Biochemist: The target is ThiS, a bacterial sulfur carrier protein: MEIRLNGKVREVADGTTVRRLLDELGLHPLRVAVQRNLDIIKRDRYEAVVLQPGDTIEILTFMAGG

The starting antibody Fv is: VH: QVQLVESGGGVVQPGRSLRLSCASSGFTFSISAMHWVRQPPGKGLEWVAFIFDLLDEKYYSDSVKGRFTISRDNSKNTVYLQMNSLRAEDTALYYCARMELTKDFEIDKIYWGQGTLVTVSS VL: EIVLTQSPSSLSASVQDRVTITCRASQVIDNWLAWFQQKPGKAPKLLIYASNKLGSGVPSRFRGSGSGTDFTLTISSLQPEDFATYYCQQLENNSLTFGGGTKVDIK

This is the structural model for those sequences.
Amino acid sequence: MEIRLNGKVREVADGTTVRRLLDELGLHPLRVAVQRNLDIIKRDRYEAVVLQPGDTIEILTFMAGG
Amino acid sequence: QVQLVESGGGVVQPGRSLRLSCASSGFTFSISAMHWVRQPPGKGLEWVAFIFDLLDEKYYSDSVKGRFTISRDNSKNTVYLQMNSLRAEDTALYYCARMELTKDFEIDKIYWGQGTLVTVSS
Amino acid sequence: EIVLTQSPSSLSASVQDRVTITCRASQVIDNWLAWFQQKPGKAPKLLIYASNKLGSGVPSRFRGSGSGTDFTLTISSLQPEDFATYYCQQLENNSLTFGGGTKVDIK
């Protein structure tokens, strides 16, 4: 399925969670803020929120992971 | 021009309080992660506290937890460190550091102030 | 809290020497480790982030390596401006601890 991540189209597997997306990008869940469709996702929700086709995801980071 | 300026340091007796300020200027966005890092004279760096206001998150080192409070006033672009029940081991140069949140996953922007000295002695 | 142990605590070296500093974490921190350089009277400067990524404007003679618990900072050819104290910092959890530092002095 397709999402828009930081303004760019990205394909992810069906059933991908926010936490899985961070792992695939090599980003630390404590070093990011995640916005899904303009809503801030709380850290304790990262494993529960499943991405949907057409989601707009904005990830802001500090002390970047690779 | 980006700048961080710490203030509020001084000489105080044990058990007293001080409030440190870290004023930011020249930044176009107020969204950041702000840290306090201290260095006792002639010794190494010690992380003190961290605030991530986008998520309303605050964290403290074990050595200061319960005694120090980090806070932010976005209208003044200023982060504070309220230091209560000061001890001799809190004597240090206190730096603030700012890490900008970006969408660029290759981040290397950390800004530091010059530090403010806190001396706790009888 | 995660303890970072740096080795050595100090060393003496000559210009052009290869210098190696280690940082060992008390538990797995994957690649969430940074290296800082500090000169007397100055604020720390970021050298390496994410264990092996070079900070902006940092000379290529600096190299970070390692993952998990064992990390290394290498200066391939020491220059006069590299005499400083070096610190590792872990960023794996919410207690952003520093190592004890390694002072690099002129021989």

How does it sit?

Structural biologist: Every structure and binding verdict here comes from computation, not experiment. Numbering is sequential along each chain; H: and L: mark the antibody's heavy and light chains, and unprefixed residues are the target's. CDR-H3 lies along the strand from Glu58 to Thr61, several heavy-chain side chains surround Phe62, and CDR-L3 hydrogen-bonds to His28 and Arg31.

Biochemist: The first round pairs H:p.Glu57Ser with L:p.Glu92Ser. H:Glu57 forms a salt bridge with Arg43, and the L:Glu92 backbone bonds to His28. Is predicted binding better?

Structural biologist: No, far worse. No reliable pose emerges. Serine cannot supply the salt bridge, a plausible cause, though either replacement could be responsible.

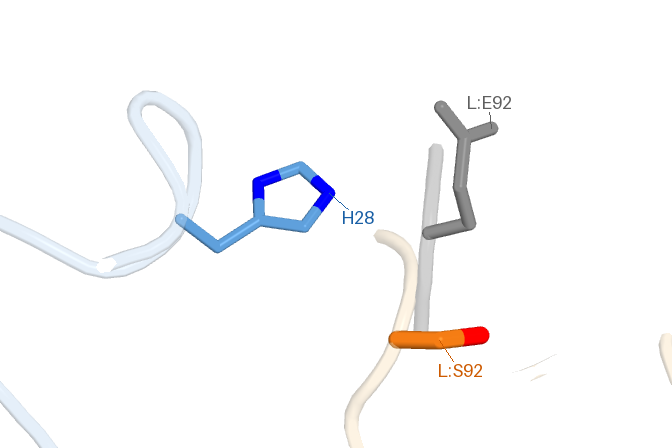
L:p.Glu92Ser near His28, with the old side chain gray, the new orange and target residues blue. These views use one predicted model apiece and draw its polar contacts as dashes; some don't hold up in repeat predictions, and the text doesn't count them.

Biochemist: Next come L:p.Tyr49Trp, at a framework residue grazing Ala64, and L:p.Asn93Tyr, whose backbone bonds to Arg31. Does the model attach better?

Structural biologist: No, much less well. Its placement is uncertain; perhaps the larger rings crowd the interface.

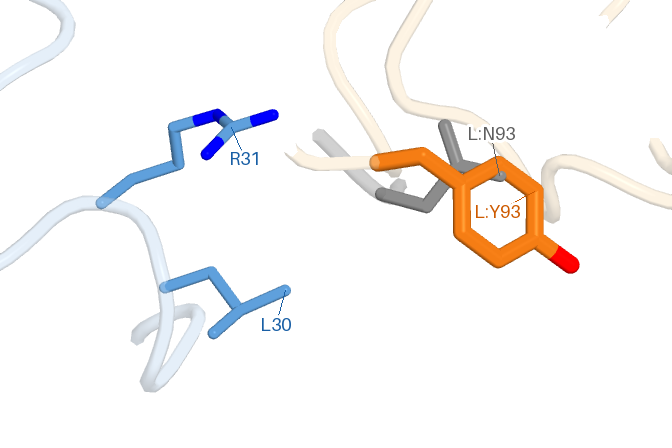
L:p.Asn93Tyr near Leu30 and Arg31.

Biochemist: H:Asp104 has no steady contact, and H:Ile107 brushes Met63 and Ala64. If I introduce H:p.Asp104Gln and H:p.Ile107Leu, does predicted binding go down?

Structural biologist: No, it holds steady, and we keep the parent sequence. The glutamine makes no lasting contact and the leucine only skims Met63, so little seems to be at stake.

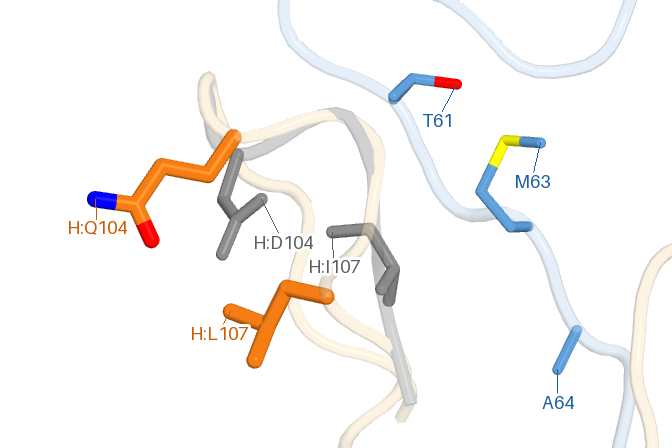
H:p.Ile107Leu and H:p.Asp104Gln with Thr61, Met63 and Ala64.

Biochemist: H:Phe52 rests against Val32, Ala33 and Phe62, H:Leu54 grazes Ala33, and H:Thr102 pairs backbones with Thr61. Would H:p.Phe52Gln, H:p.Leu54Tyr and H:p.Thr102Pro improve our predicted hit?

Structural biologist: No, a setback, with no trustworthy pose. Proline lacks the amide hydrogen used in backbone pairing, and glutamine probably suits that nonpolar patch poorly.

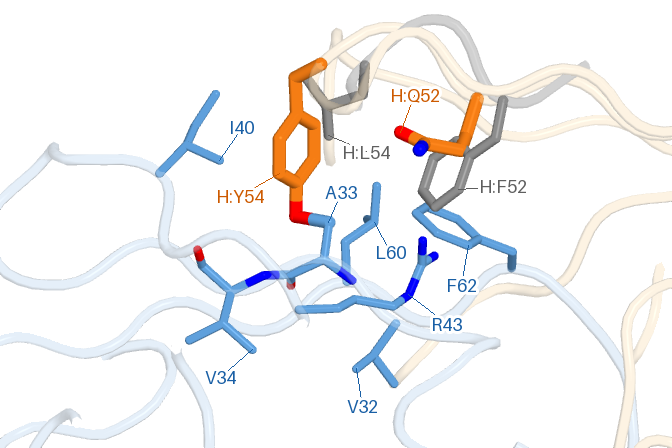
H:p.Leu54Tyr and H:p.Phe52Gln near Val32, Ala33, Ile40 and Phe62.

Biochemist: H:Phe50 touches Phe62, while L:Trp32 covers Leu27, His28 and Gly65. Is computed binding better after H:p.Phe50Pro and L:p.Trp32Phe?

Structural biologist: No, it's far worse, and the complex is poorly defined. Both lose aromatic surface, and proline may also distort the antibody's strand.

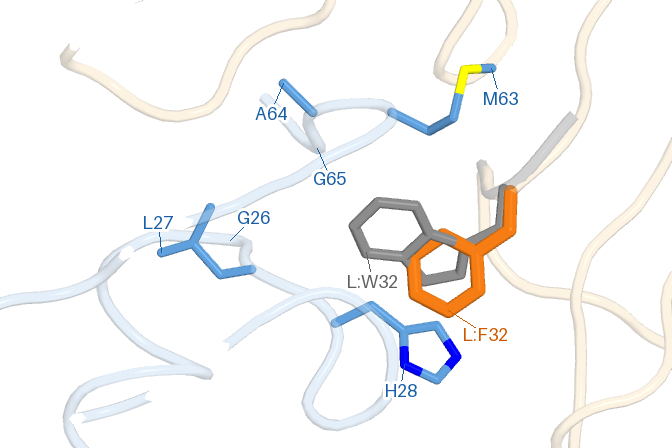
L:p.Trp32Phe laid onto the earlier pose, near Leu27, His28 and Gly65.

Biochemist: Take H:p.Phe52Ser, at the ring against Val32, Ala33 and Phe62, with L:p.Asn94Met, where asparagine skims Leu30 and Arg31. Is attachment predicted to be better?

Structural biologist: No, much poorer, without a credible pose. Both polar replacements of H:Phe52 accompany losses, suggesting that the ring matters, although neither comes alone.

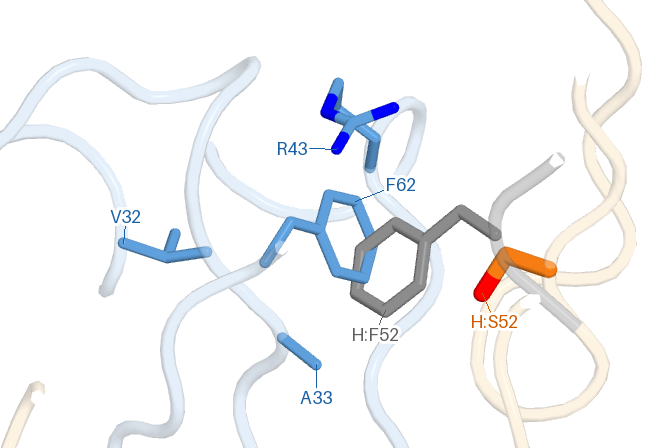
H:p.Phe52Ser near Val32, Ala33 and Phe62.

Biochemist: L:Tyr49 grazes Ala64, L:Leu91 touches Met63 and bonds through its backbone to Arg31, and L:Glu92 does likewise to His28. With L:p.Tyr49Thr, L:p.Leu91Met and L:p.Glu92Tyr, does modelled binding drop?

Structural biologist: No, it goes up, and this becomes the parent sequence. Those contacts at L:91 and L:92 persist, and the L:Met91 backbone adds a bond to His28. L:Thr49 brushes Met63 and Gly65, while H:Phe105 gains Leu25. Flexible methionine may help CDR-L3 settle, but the three share the credit.

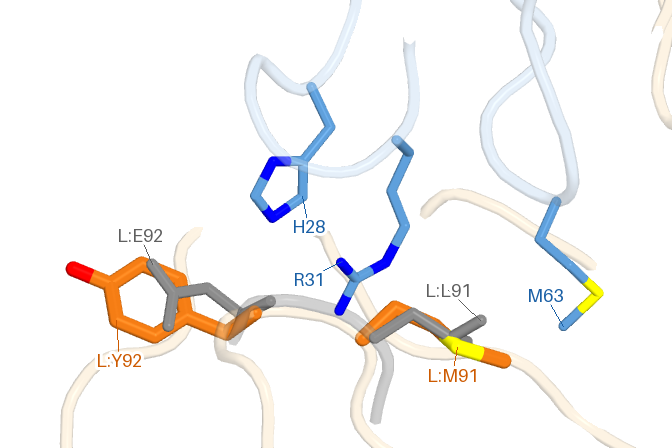
L:p.Leu91Met and L:p.Glu92Tyr with His28, Arg31 and Met63.

Biochemist: H:Ala33 touches Phe62, and L:Leu96 hardly reaches Arg31. Would swapping to H:p.Ala33Val with L:p.Leu96Phe improve the prediction?

Structural biologist: Yes, an improvement, and both carry forward. Valine keeps the Phe62 contact, and phenylalanine now lies against Arg31. Modestly larger hydrophobic groups probably fill spare room, and aromatic rings are good partners for arginine.

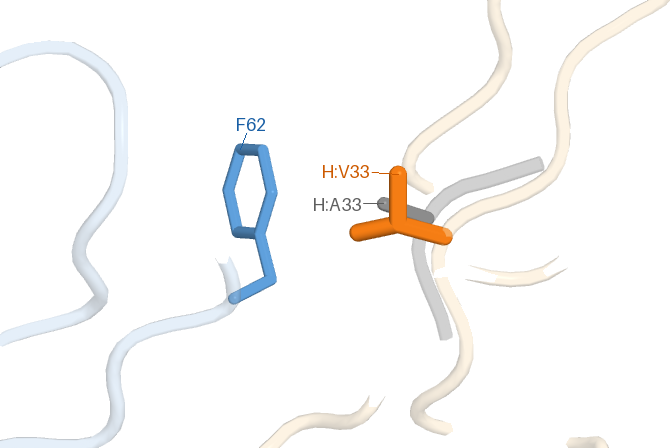
H:p.Ala33Val beside Phe62.

Biochemist: Now H:p.Thr102Leu and L:p.Tyr92Val, at residues whose backbones bond to Thr61 and His28 respectively. Is predicted binding better?

Structural biologist: No, far worse, with no dependable pose. Both new residues can still make backbone bonds, so the contacts don't explain it.

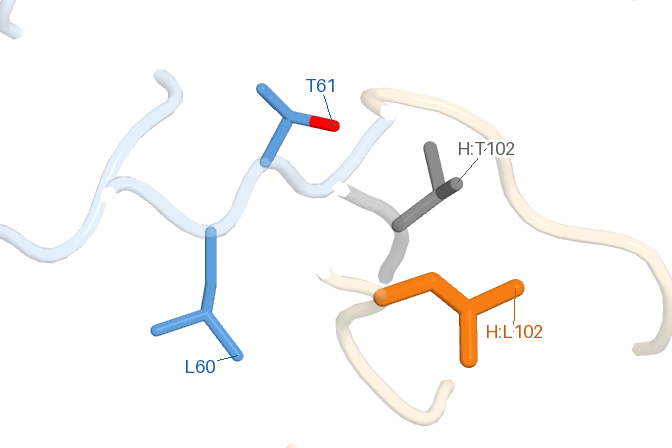
H:p.Thr102Leu near Leu60 and Thr61.

Biochemist: H:Leu54 skims Ala33 and Ile40; H:Phe105 nestles among Leu25, Leu27, Ile59 and Thr61. After H:p.Leu54Asp and H:p.Phe105Met, does the model attach better?

Structural biologist: No, far less well, and its position is unresolved. Methionine may fill the ring's hydrophobic niche poorly, while aspartate brings charge beside nonpolar residues.

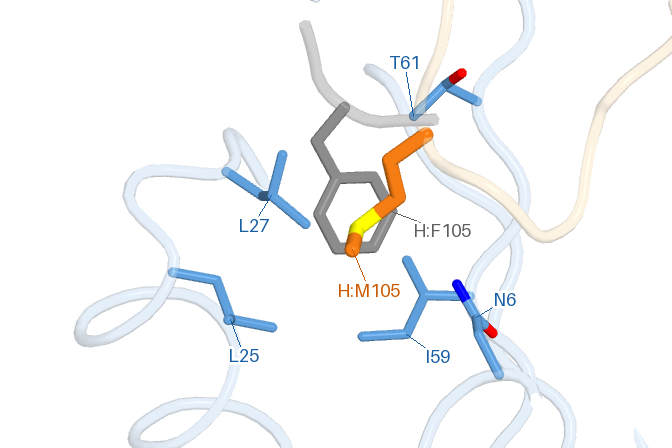
H:p.Phe105Met among Leu25, Leu27, Ile59 and Thr61.

Biochemist: H:Leu55 lightly touches Val32, Ala33, Ile40 and Arg43. H:Lys103 lies against Asn6 and Leu60 and forms a salt bridge with Glu58. If I introduce H:p.Leu55Glu and H:p.Lys103Tyr, does computed binding fall?

Structural biologist: Yes, steeply, leaving no convincing pose. Tyrosine forfeits the charge pairing, and glutamate may dislike its mostly nonpolar neighbours.

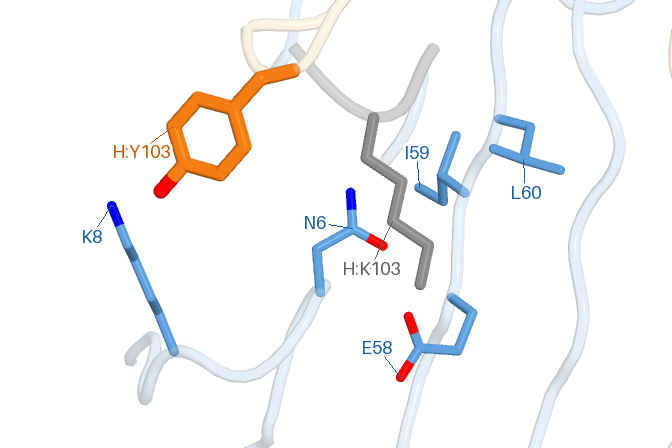
H:p.Lys103Tyr laid onto the earlier pose, near Asn6, Glu58 and Leu60.

Biochemist: H:Glu57 pairs with Arg43, and L:Trp32 covers Leu27, His28, Met63 and Gly65. Would H:p.Glu57Pro with L:p.Trp32Thr improve our predicted hit?

Structural biologist: No, a large setback, with uncertain docking. Losing the salt bridge or the broad ring could explain it. Both positions feature in earlier losses, but never in isolation.

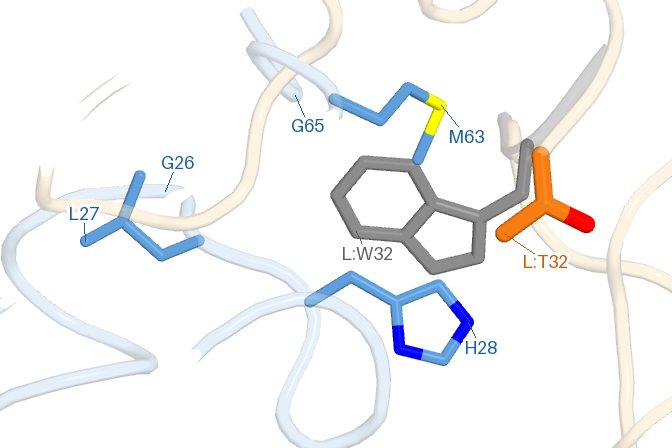
L:p.Trp32Thr laid onto the earlier pose, near Leu27, His28, Met63 and Gly65.

Biochemist: H:Val33 touches Phe62, H:Asp108 rests on Ala64 and bonds to its backbone, and L:Asn31 has no steady partner. Is modelled binding better after H:p.Val33Arg, H:p.Asp108Thr and L:p.Asn31Arg?

Structural biologist: No, much worse; no pose is secure. Arginine is probably too long and charged for valine's place, and threonine may miss the Ala64 bond.

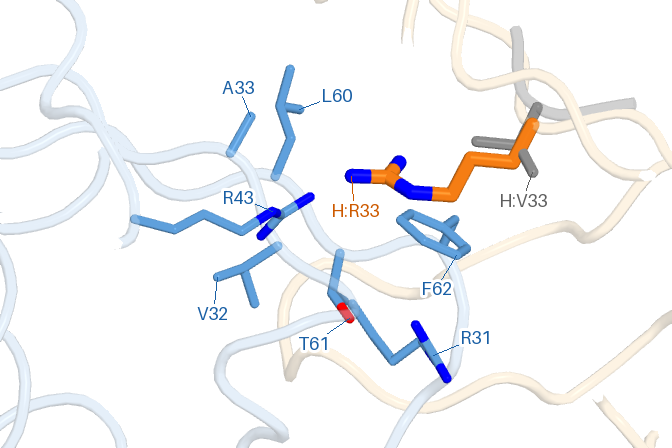
H:p.Val33Arg laid onto the earlier pose, near Arg31, Leu60 and Phe62.

Biochemist: H:Met99 lies against Phe62, and the L:Asn93 backbone bonds to Arg31. With H:p.Met99Asn and L:p.Asn93Ser, is attachment expected to be better?

Structural biologist: Yes, it attaches better in the model, giving a new parent sequence. Both contacts survive, and H:Asn99 and H:His35 gain hydrogen bonds to the Gly65 backbone. H:Ile31 also settles against Leu60, and H:Leu54 against Ile40. A short polar side chain plausibly suits the glycine-rich tail, which offers mainly backbone, though the serine may contribute too.

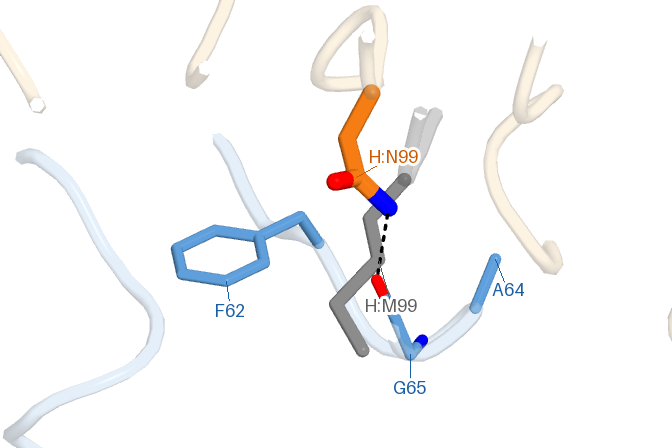
H:p.Met99Asn with Phe62, Ala64 and Gly65.

Biochemist: H:Thr102 pairs backbones with Thr61, while L:Thr49 now touches Met63 and bonds to its backbone. If I introduce H:p.Thr102Leu and L:p.Thr49Tyr, does predicted binding go down?

Structural biologist: No, it holds steady, and the parent sequence stays. Leucine preserves the pairing; tyrosine loses the bond but rests on Met63 and Ala64. H:His35 and H:Asn99 shift their bonds from Gly65 to Gly66 and Ala64 respectively. Leucine seems tolerable here, which casts suspicion on L:p.Tyr92Val in the earlier loss.

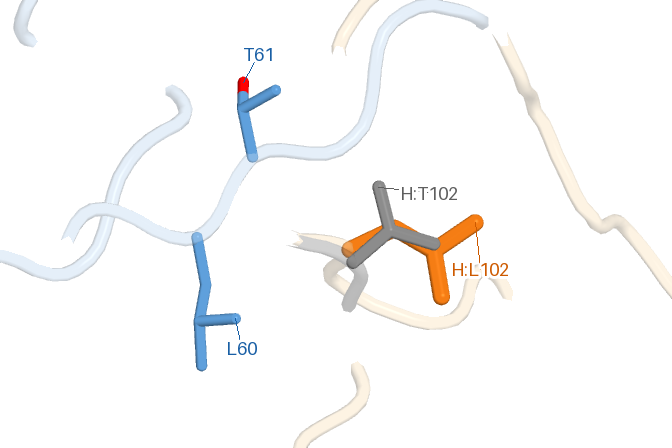
H:p.Thr102Leu beside Leu60 and Thr61.

Biochemist: H:Ile31 touches Leu60, and H:Thr102 again pairs with Thr61. Would swapping to H:p.Ile31Asp with H:p.Thr102Leu improve the prediction?

Structural biologist: No, a setback. The pairing persists, but aspartate makes no steady contact, and H:His35 loses its Gly65 bond. Since leucine appears tolerated, the likelier cause is putting a charge beside hydrophobic Leu60.

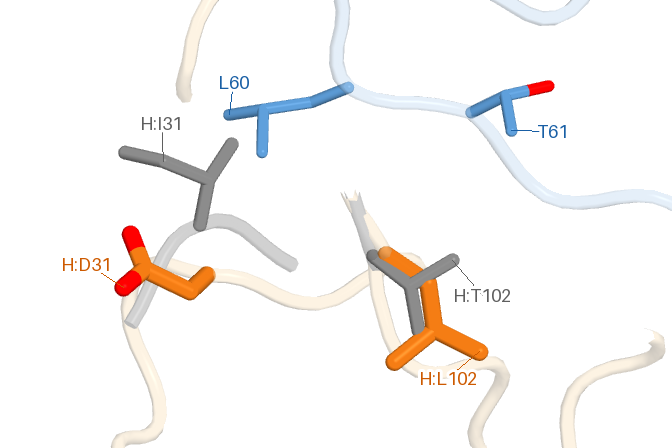
H:p.Thr102Leu and H:p.Ile31Asp near Leu60 and Thr61.

Biochemist: Which design is best overall?

Structural biologist: The one from round fourteen: VH: QVQLVESGGGVVQPGRSLRLSCASSGFTFSISVMHWVRQPPGKGLEWVAFIFDLLDEKYYSDSVKGRFTISRDNSKNTVYLQMNSLRAEDTALYYCARNELTKDFEIDKIYWGQGTLVTVSS VL: EIVLTQSPSSLSASVQDRVTITCRASQVIDNWLAWFQQKPGKAPKLLITASNKLGSGVPSRFRGSGSGTDFTLTISSLQPEDFATYYCQQMYSNSFTFGGGTKVDIK

It carries H:p.Ala33Val, H:p.Met99Asn, L:p.Tyr49Thr, L:p.Leu91Met, L:p.Glu92Tyr, L:p.Asn93Ser and L:p.Leu96Phe. Its predicted binding is far better than the start's, with a confidently modelled interface.

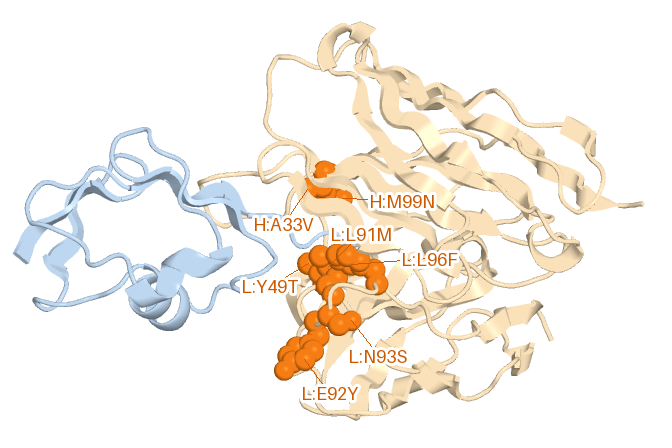
The final complex, target pale blue and binder pale orange, with side chains that differ from the start as orange spheres.

Biochemist: So what does this target want?

Structural biologist: The predictions favor hydrophobic cover: H:Val33 and H:Phe50 on Phe62, H:Leu101 and H:Ile31 on Leu60, and aromatic rings at H:Phe52 on Ala33, H:Phe105 by Leu25 and Ile59, L:Trp32 on Leu27 and His28, and L:Phe96 on Arg31. They favor complementary charges, H:Glu57 for Arg43 and H:Lys103 for Glu58, and polar partners for the tail's backbone at H:His35, H:Asn99, H:Asp108 and L:Gln89. Backbone bonds tie H:102, as threonine or leucine, to Thr61, and L:Met91, L:Tyr92 and L:Ser93 to His28 and Arg31.

Because replacements always come in groups, individual preferences remain inferences. Still, the predictions argue against prolines at contact positions, new charges beside nonpolar patches, shrinking those aromatic rings and giving up either salt bridge.